# Reshaping an antibody against a helix-turn-helix regulator

The target is a helix-turn-helix transcriptional regulator from Alphaproteobacteria: MSELERSQQPESGPARNEGDVTLSPRQTECLFWVQEGKSSRDIGVILGVSHRIVERHVFRACQKLGVKTRLQAVIRARTLGIISDPPRSDRRPRYT

The starting antibody Fv, with each chain numbered sequentially: VH: QVQLQQSDAELVKPGASVKISCKASGYTFTDYGIHWVKQKPEQGLEWIGYIQPDNSVTKYNEKFKGKATLTADKSSSTAYMQLNSLTSEDSAVYFCKMHGGGYWGQGTTLTVSS VL: DIVMTQSQKFMSTSLGNRVSVTCKASQNIYFFLAWFQQKPGQSPKTLIYSASNRHSGVPDRFTGSGSGTDFTLTINNVQSEDLAEYFCQQSYSFPLTFGGGTKLEIK

Here is the predicted structure of the unmutated complex.
């Protein structure tokens, strides 16, 4: 099992309505930083995981949200209240 | 099942260097970063930095740049922290920690004494 | 650097009680907050990550709450093994920083 709580969608069941989507905490963290304009490699540095793990979380978040792109996933998650609006000051963590 | 096994306690003289090891088991070593944390007696915890073993990317707390050097050996699933130019202020317990998990090494006590 | 403040250095309680350990960030850290438990002579253990999510194997009597700048670790039905020091840590901005700790004593 992964480090994260194993998040399973209902097995091949009906698509969830928009109010029933549940992302894992790690998927939510990744989308928060996608919203802040960070690449998967940047997010890997911030979260301390390989960028492959980040890409997997973003991919699974897209599947759960019924969208194809990370931008669409952010918009959808924001609409559903899963993540909040980006920081107003826009001073994001820096790698250097 | 995840385990981080750190090297034994060290007693060293000022000006020396030491290299503390952290051997990981029970997970895919390259998937998660290793953090290093300093704890002095009766004091709080300080984050030193981390290393991502997959690509050797590091991030350091500015307070520890020049003091600490983080490396990782994928073939042995072992992370290392070297501390240089040791002074009594470096006497502490040092922990390695797997990122995102609840797994910490047992700690390595460093005593710098003249 | 983001300063994490745990205003209570010591707390004392009785078995079965409910206690709350607080942590305040010097700026908005959203939900990027973890709680750690450190028993005397041991390494820390992760209790809570992302403000409210229990790590695997952590009893459900431990709950995390809060977001933004104000966070709380609540221990319900305190047990004798809960004798420990509790630290918060933010992971929103580098360098990662810890609170000063809260030592819980059990009468």
């Amino acid at each position: 099992m992964s480090e994260l709580e194993r998040s399973q969608q209902p097995e091949s069941g009906p698509a969830r309505n928009e109010g029933d989507v549940t992302l894992s905490p790690r998927q939510t963290e990744c989308l928060f930083w996608v919203q802040e304009g960070k690449s998967s490699r940047d997010i890997g540095v911030i979260l301390g995981v390989s960028h492959r793990i980040v890409e997997r979380h973003v991919f699974r978040a897209c599947q759960k949200l019924g969208v194809k792109t990370r931008l669409q996933a952010v918009i959808r998650a924001r609409t559903l209240g899963i993540i909040s609006d980006p920081p107003r000051s826009d001073r994001r963590p820096r790698y250097t | 099942q995840v385990q981080l096994q750190q090297s034994d306690a060290e007693l060293v003289k000022p000006g020396a260097s030491v290299k503390i090891s952290c051997k990981a088991s029970g997970y895919t070593f390259t998937d998660y970063g290793i953090h290093w944390v300093k704890q002095k007696p009766e004091q709080g915890l300080e984050w030193i930095g981390y290393i991502q073993p997959d690509n050797s990317v590091t991030k350091y707390n500015e307070k520890f740049k020049g003091k600490a050097t983080l490396t990782a050996d994928k073939s042995s699933s072992t992370a290392y922290m070297q501390l240089n130019s040791l002074t009594s202020e470096d006497s502490a317990v040092y922990f390695c920690k797997m990122h995102g998990g609840g797994y910490w090494g047992q700690g390595t006590t460093l005593t710098v004494s003249s | 650097d983001i300063v994490m403040t745990q205003s209570q250095k010591f707390m004392s309680t009785s078995l079965g009680n409910r206690v709350s350990v607080t942590c305040k960030a010097s700026q908005n850290i959203y939900f990027f907050l973890a709680w750690f438990q450190q028993k005397p002579g041991q390494s820390p253990k992760t209790l809570i990550y992302s403000a409210s999510n229990r790590h695997s194997g952590v009893p459900d009597r431990f709950t995390g709450s809060g977001s933004g700048t104000d966070f709380t670790l609540t221990i319900n039905n305190v047990q004798s093994e809960d004798l420990a020091e509790y630290f918060c840590q933010q992971s929103y901005s580098f360098p990662l920083t810890f609170g000063g700790g809260t030592k819980l004593e059990i009468k």

All structures and binding effects described here come from computation, not from experiment.

## Heavy-chain loops and light Tyr92

Step 1 puts proline in place of heavy Gly101 in CDR-H3, and the design scores level with the start, which remains the current lead. Glycine grazes target Glu3 and proline grazes target Arg26, so little seems to rest on this position.

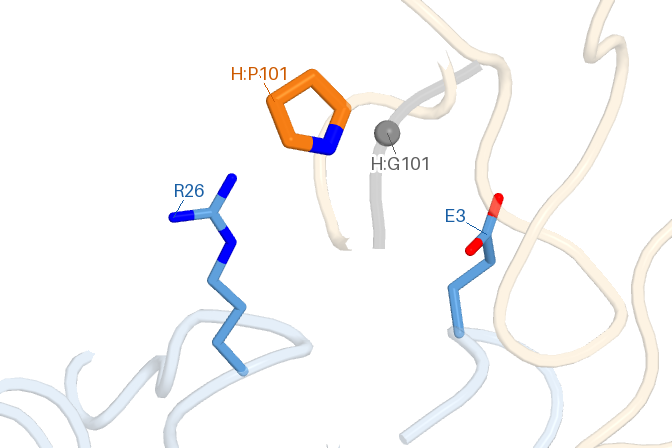
Proline (orange) in place of heavy Gly101 (gray), with target Glu3 and Arg26 (blue). Here and below, any dashes link polar atoms that lie close in one sampled model; the discussion ignores those that don't recur across predictions.

Step 2 tries tryptophan in place of heavy Asp54 (CDR-H2) and glutamate in place of light Tyr92 (CDR-L3). The pair ranks far lower, with no reliable pose. Aspartate forms a salt bridge with target Arg52, and tyrosine lies against target Phe32 and Trp33. Losing either the charge or the ring could be responsible.

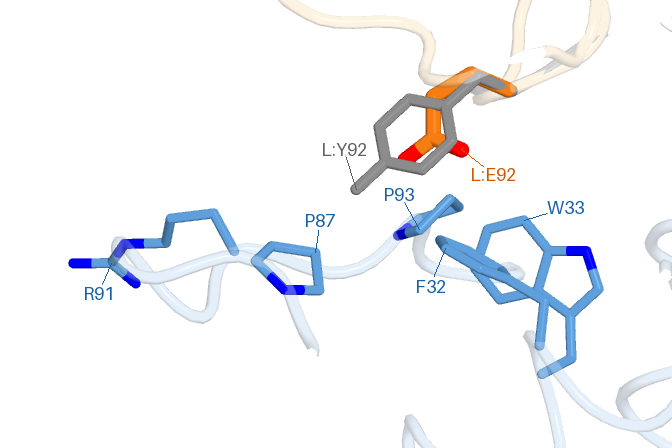
Glutamate in place of light Tyr92, overlaid on the earlier pose, with target Phe32 and Trp33.

Step 3 combines asparagine in place of heavy Gly33 (CDR-H1), leucine in place of heavy Gly100 (CDR-H3) and aspartate in place of light Phe31 (CDR-L1). Predicted binding is far worse, and the pose is uncertain. The glycine backbones hydrogen-bond to target Gly48 and Arg26 respectively, where side chains may not fit. Aspartate may also be repelled by target Glu29, which the phenylalanine covers along with Thr28 and Phe32.

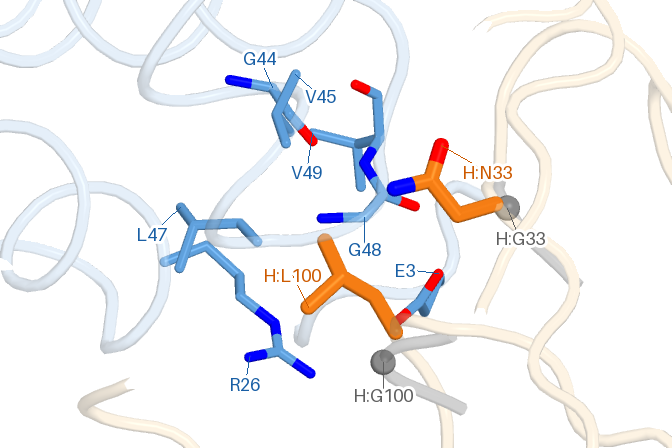
Leucine and asparagine in place of heavy Gly100 and Gly33, overlaid on the earlier pose, with target Arg26 and Gly48.

## Around light CDR-L2

Step 4 puts alanine in place of both light Asn53 and light His55 in CDR-L2. The design scores far above the start and becomes the current lead. Position 53 rests on target Pro25 before and after, and position 55 has no stable contact in either form. Heavy Lys59 loses its hold on target Tyr95. A methyl group suits a nonpolar proline ring, but the contacts do not explain so large a gain.

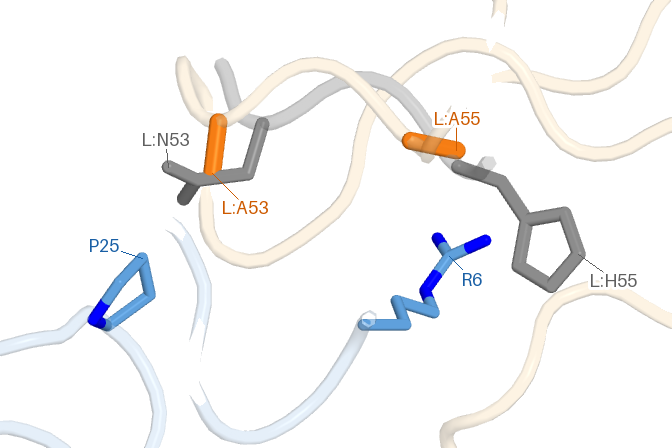
Alanine in place of light Asn53 and His55, with target Arg6 and Pro25.

Step 5 brings aspartate in place of light Ser56 (CDR-L2) and glutamine in place of light Tyr92. Together they are expected to hurt greatly. Neither form of position 56 holds the target, while glutamine gives up target Phe32 and only brushes Trp33, and the pose moves. The missing ring is the likelier cause.

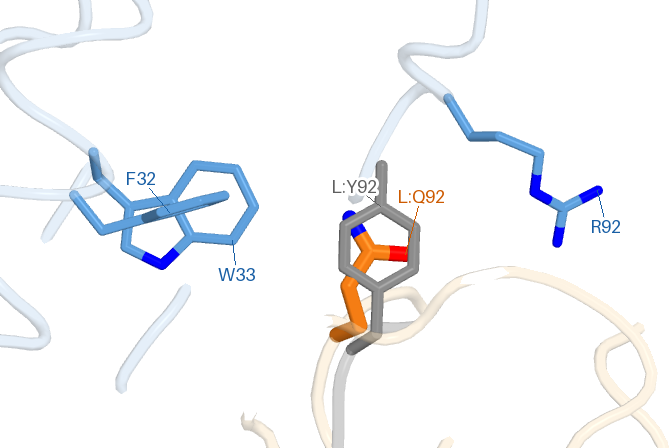
Glutamine in place of light Tyr92, with target Phe32 and Trp33.

In step 6, glutamate in place of light Ala55 leaves the ranking essentially unchanged, so alanine stays. Glutamate just reaches target Arg26, which alanine does not, but forms no salt bridge.

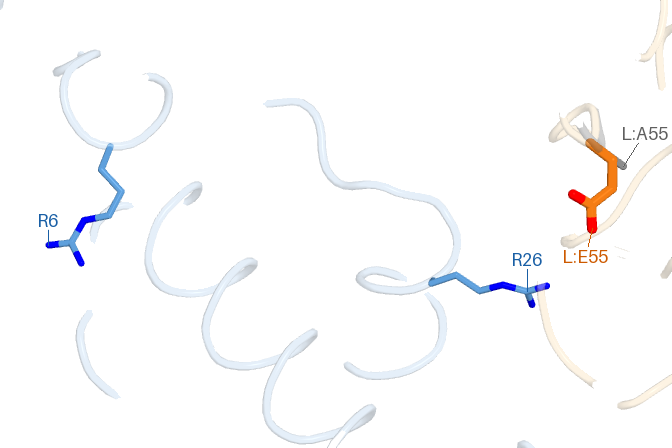
Glutamate in place of light Ala55, with target Arg6 and Arg26.

## Heavy CDR-H1 and the target loop

Step 7, arginine in place of heavy Tyr32, scores below the current lead. Tyrosine packs against target Val49, whereas arginine only skims Gly48 and Val49. A flexible, charged side chain is probably a poor cover for valine.

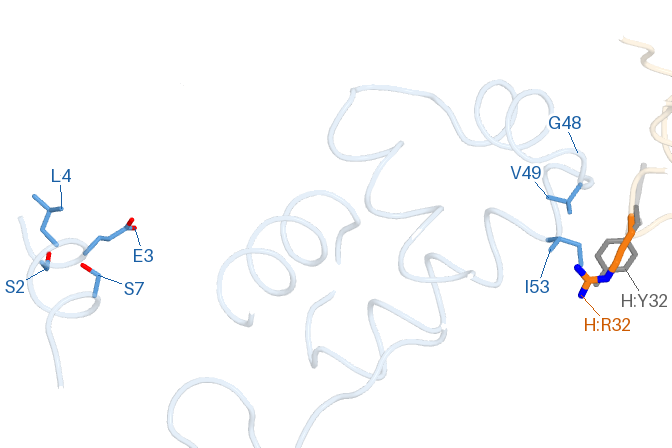
Arginine in place of heavy Tyr32, with target Gly48, Val49 and Ile53.

With leucine in place of heavy Tyr32, step 8 also ranks lower. Leucine keeps the contact with target Val49, but the pose shifts and heavy Lys59 leaves target Val45. The two steps suggest that the ring's shape matters beyond simple hydrophobicity.

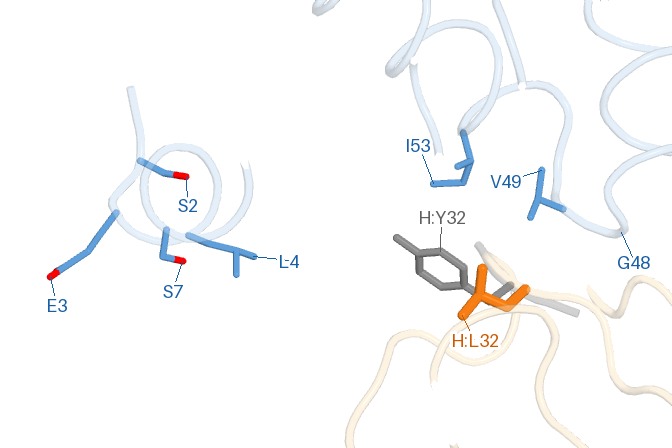
Leucine in place of heavy Tyr32, with target Gly48, Val49 and Ile53.

## Light-chain aromatics and heavy CDR-H3

Step 9 uses leucine in place of light Tyr30 (CDR-L1) and phenylalanine in place of light Tyr92. The design is predicted to bind far worse and has no dependable pose. In the current lead both tyrosines touch target Phe32, with Tyr30 also reaching Pro87 and Tyr92 reaching Trp33. Neither replacement can be blamed separately.

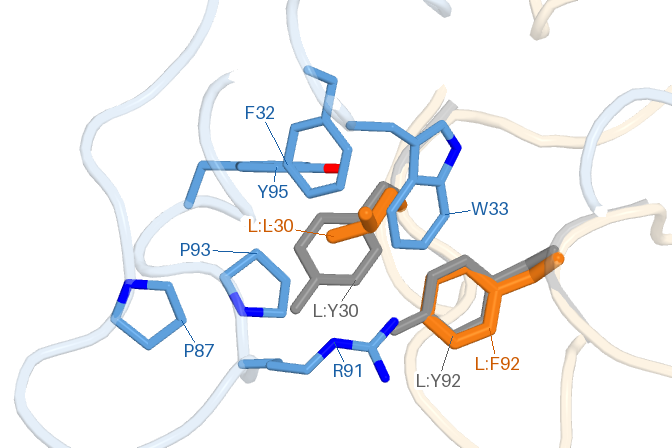
Phenylalanine and leucine in place of light Tyr92 and Tyr30, with target Phe32, Trp33 and Pro87.

Step 10 introduces glutamate in place of heavy His99 (CDR-H3), lysine in place of light Arg54 (CDR-L2) and isoleucine in place of light Phe94 (CDR-L3). It scores far below the current lead. Glutamate gains a salt bridge to target Arg26 but loses histidine's hydrogen bond to the Leu47 backbone and its contact with Val49. Light 94 abandons target Val45 and Ile46 for Tyr95, while light 54 stays out of contact. The lost packing plausibly outweighs the new charge pair.

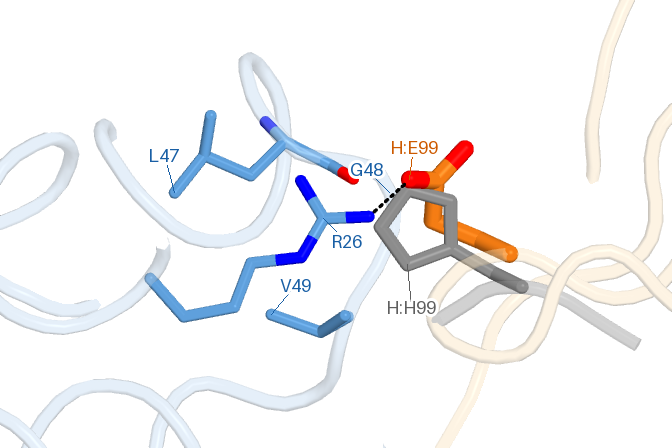
Glutamate in place of heavy His99, with target Arg26, Leu47 and Val49.

Step 11 has asparagine in place of heavy Gly33, aspartate in place of heavy Gly101 and phenylalanine in place of light Tyr92. It ranks far lower, without a trustworthy pose. Gly101 has no stable contact to lose, so suspicion falls on the other two, which meet target Gly48 and the Phe32–Trp33 pair respectively.

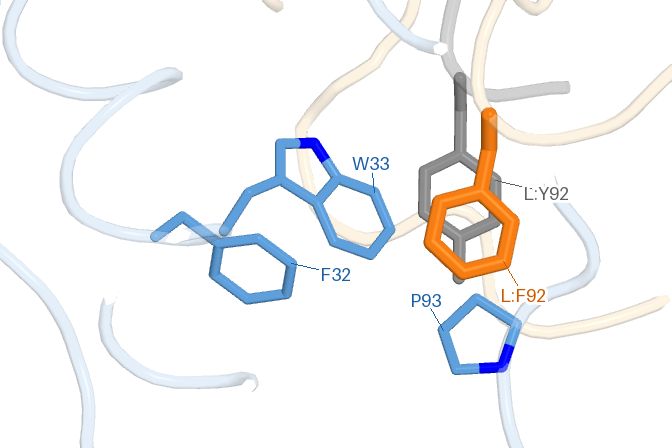
Phenylalanine in place of light Tyr92, with target Phe32 and Trp33.

Step 12, threonine in place of heavy His99, is predicted to bind better and becomes the current lead. The hydrogen bond moves from the backbone of target Leu47 to that of Gly48, and packing on Gly48 and Val49 survives. Threonine's compact hydroxyl and methyl seem well matched to a loop offering both exposed backbone and nonpolar surface.

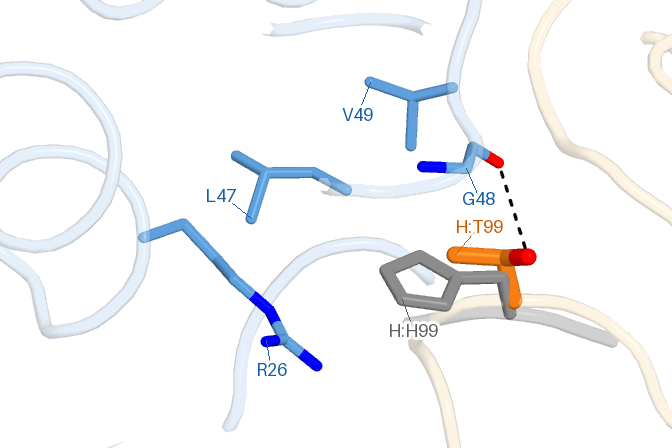
Threonine in place of heavy His99, with target Leu47, Gly48 and Val49.

## Heavy and light loops together

Step 13 puts glutamate in place of heavy Thr30 (CDR-H1), asparagine in place of heavy Gln52 (CDR-H2) and asparagine in place of light Ser56. The combination is expected to hurt. Heavy 30 loses its faint contact with target Arg52 and still only grazes Ser50. Heavy 52 trades packing on target Ser50 for a hydrogen bond to the Val49 backbone, and light 56 remains unengaged. No clear cause emerges from these contacts.

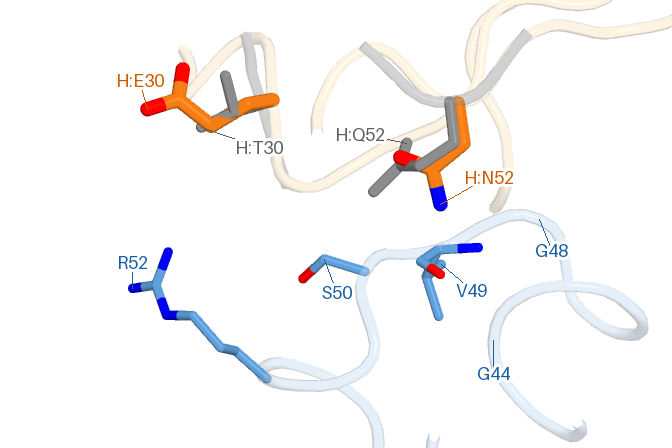
Asparagine and glutamate in place of heavy Gln52 and Thr30, with target Val49, Ser50 and Arg52.

In step 14, asparagine in place of light Tyr30 scores far below the current lead. The shorter side chain keeps target Phe32 but no longer reaches Pro86 and Pro87, and heavy Thr99 loses target Val49. In this background, the ring's contact with the prolines appears valuable.

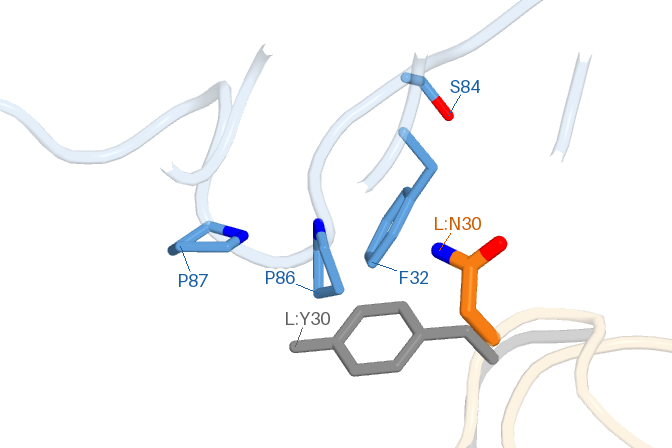
Asparagine in place of light Tyr30, with target Phe32, Pro86 and Pro87.

Step 15 tries arginine in place of heavy Thr99, asparagine in place of light Ala53 and proline in place of light Leu96 (CDR-L3). The result ranks far lower. Arginine leaves target Gly48 and Val49 for Leu47 and pairs with Glu29, but brings its positive charge close to Arg26. Light 53 still meets target Pro25, and light 96 has no lasting contact either way. Charge repulsion, undoing an earlier replacement or a proline-distorted loop could each contribute.

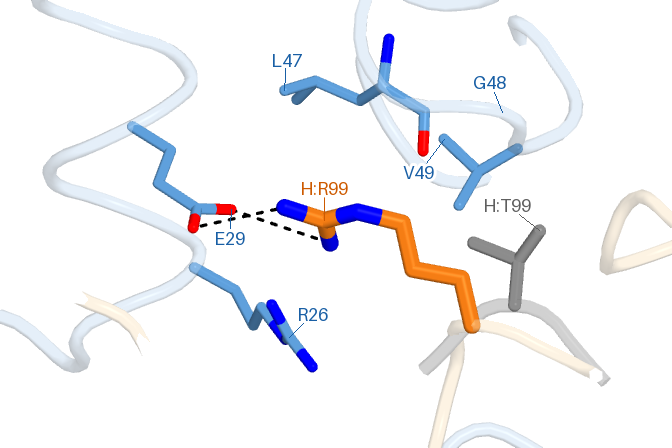
Arginine in place of heavy Thr99, with target Arg26, Glu29 and Leu47.

Step 16 combines methionine in place of heavy Asp31 (CDR-H1), leucine in place of heavy Gln52 and asparagine in place of light Tyr30. It scores above the current lead, and all three are carried forward. Methionine gives up the salt bridge and packs along target Arg52, keeping the Ile53 contact and the backbone bond to Ser50. Leucine covers target Val49 as well as Ser50, and heavy Asp54 gains a hydrogen bond to Ser50. Light Asn30 again loses the prolines. Since that replacement alone is costly, the heavy-chain pair probably supplies the gain through nonpolar packing.

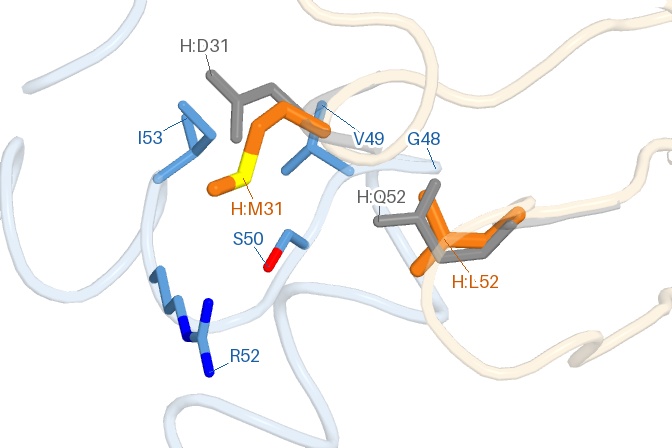
Methionine and leucine in place of heavy Asp31 and Gln52, with target Val49, Ser50, Arg52 and Ile53.

Step 17, glutamine in place of heavy Gly33, is predicted to bind far worse. The backbone bond to target Gly48 persists, and glutamine adds packing there and a hydrogen bond to the Val45 backbone. However, heavy Tyr50 loses its own contacts with both residues, and heavy Leu52 leaves target Val49. The side chain seems to crowd its neighbors, which would also fit the asparagine variants.

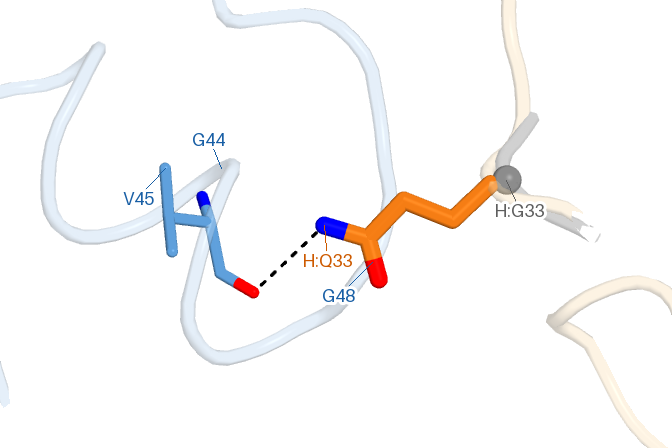
Glutamine in place of heavy Gly33, with the earlier binder overlaid on the new pose, beside target Val45 and Gly48.

Step 18 changes CDR-L1, with leucine in place of light Asn28, methionine in place of light Asn30 and leucine in place of light Phe32. It ranks far lower. Position 28 loses a glancing contact with target Pro87, while methionine reaches that proline and keeps target Phe32. Leucine at 32 meets target Glu29, Phe32 and Trp33 just as the ring does, yet the pose shifts. Lost aromatic fit is possible, but the contacts do not settle it.

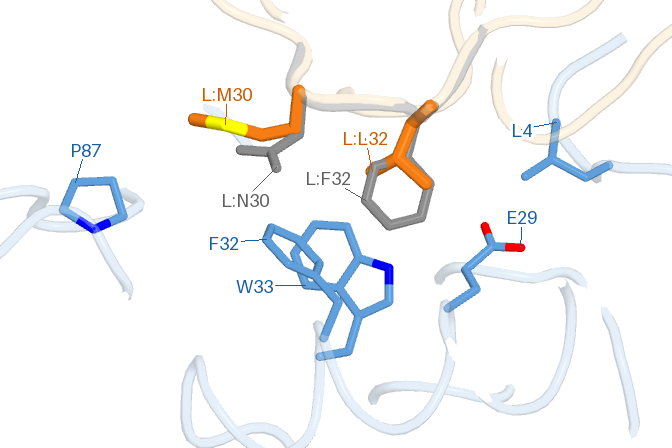
Leucine and methionine in place of light Phe32 and Asn30, with the earlier binder overlaid on the new pose, beside target Glu29, Phe32, Trp33 and Pro87.

## The whole interface

The best design comes from step 16. It carries heavy Met31, Leu52 and Thr99 with light Asn30, Ala53 and Ala55, has a confidently modelled interface, and is predicted to bind far better than the start.

Its sequence: VH: QVQLQQSDAELVKPGASVKISCKASGYTFTMYGIHWVKQKPEQGLEWIGYILPDNSVTKYNEKFKGKATLTADKSSSTAYMQLNSLTSEDSAVYFCKMTGGGYWGQGTTLTVSS VL: DIVMTQSQKFMSTSLGNRVSVTCKASQNINFFLAWFQQKPGQSPKTLIYSASARASGVPDRFTGSGSGTDFTLTINNVQSEDLAEYFCQQSYSFPLTFGGGTKLEIK

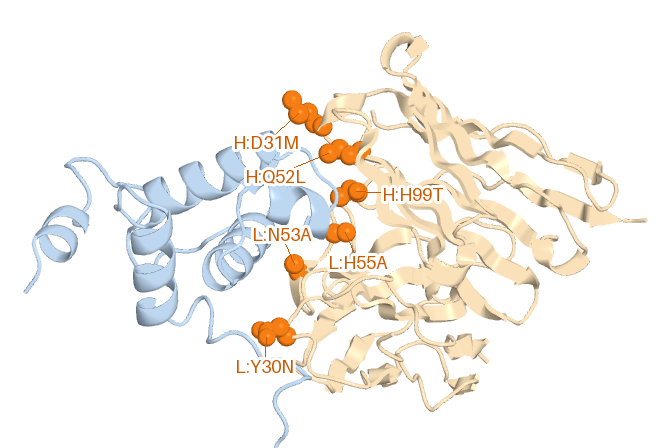
The final complex, with the target pale blue, the binder pale orange and side chains that differ from the start as orange spheres.

Along target Gly48 to Ile53, the predictions favor backbone hydrogen bonds surrounded by nonpolar packing. That means glycine at heavy 33, tyrosine at heavy 32, compact threonine at heavy 99, and methionine and leucine together at heavy 31 and 52. Heavy Tyr50 and light Phe94 hold target Val45 beside them.

On the helix bearing target Glu29, Phe32 and Trp33, they favor keeping the rings of light Phe31, Phe32 and Tyr92, although these are only replaced in combination. Light Ala53, against target Pro25, is favored as a pair with Ala55. Light Asn30 is probably tolerated rather than helpful.

The predictions argue against adding a side chain at heavy 33, removing interface rings without compensation, and giving up packing on target Val49 for a salt bridge from heavy 99.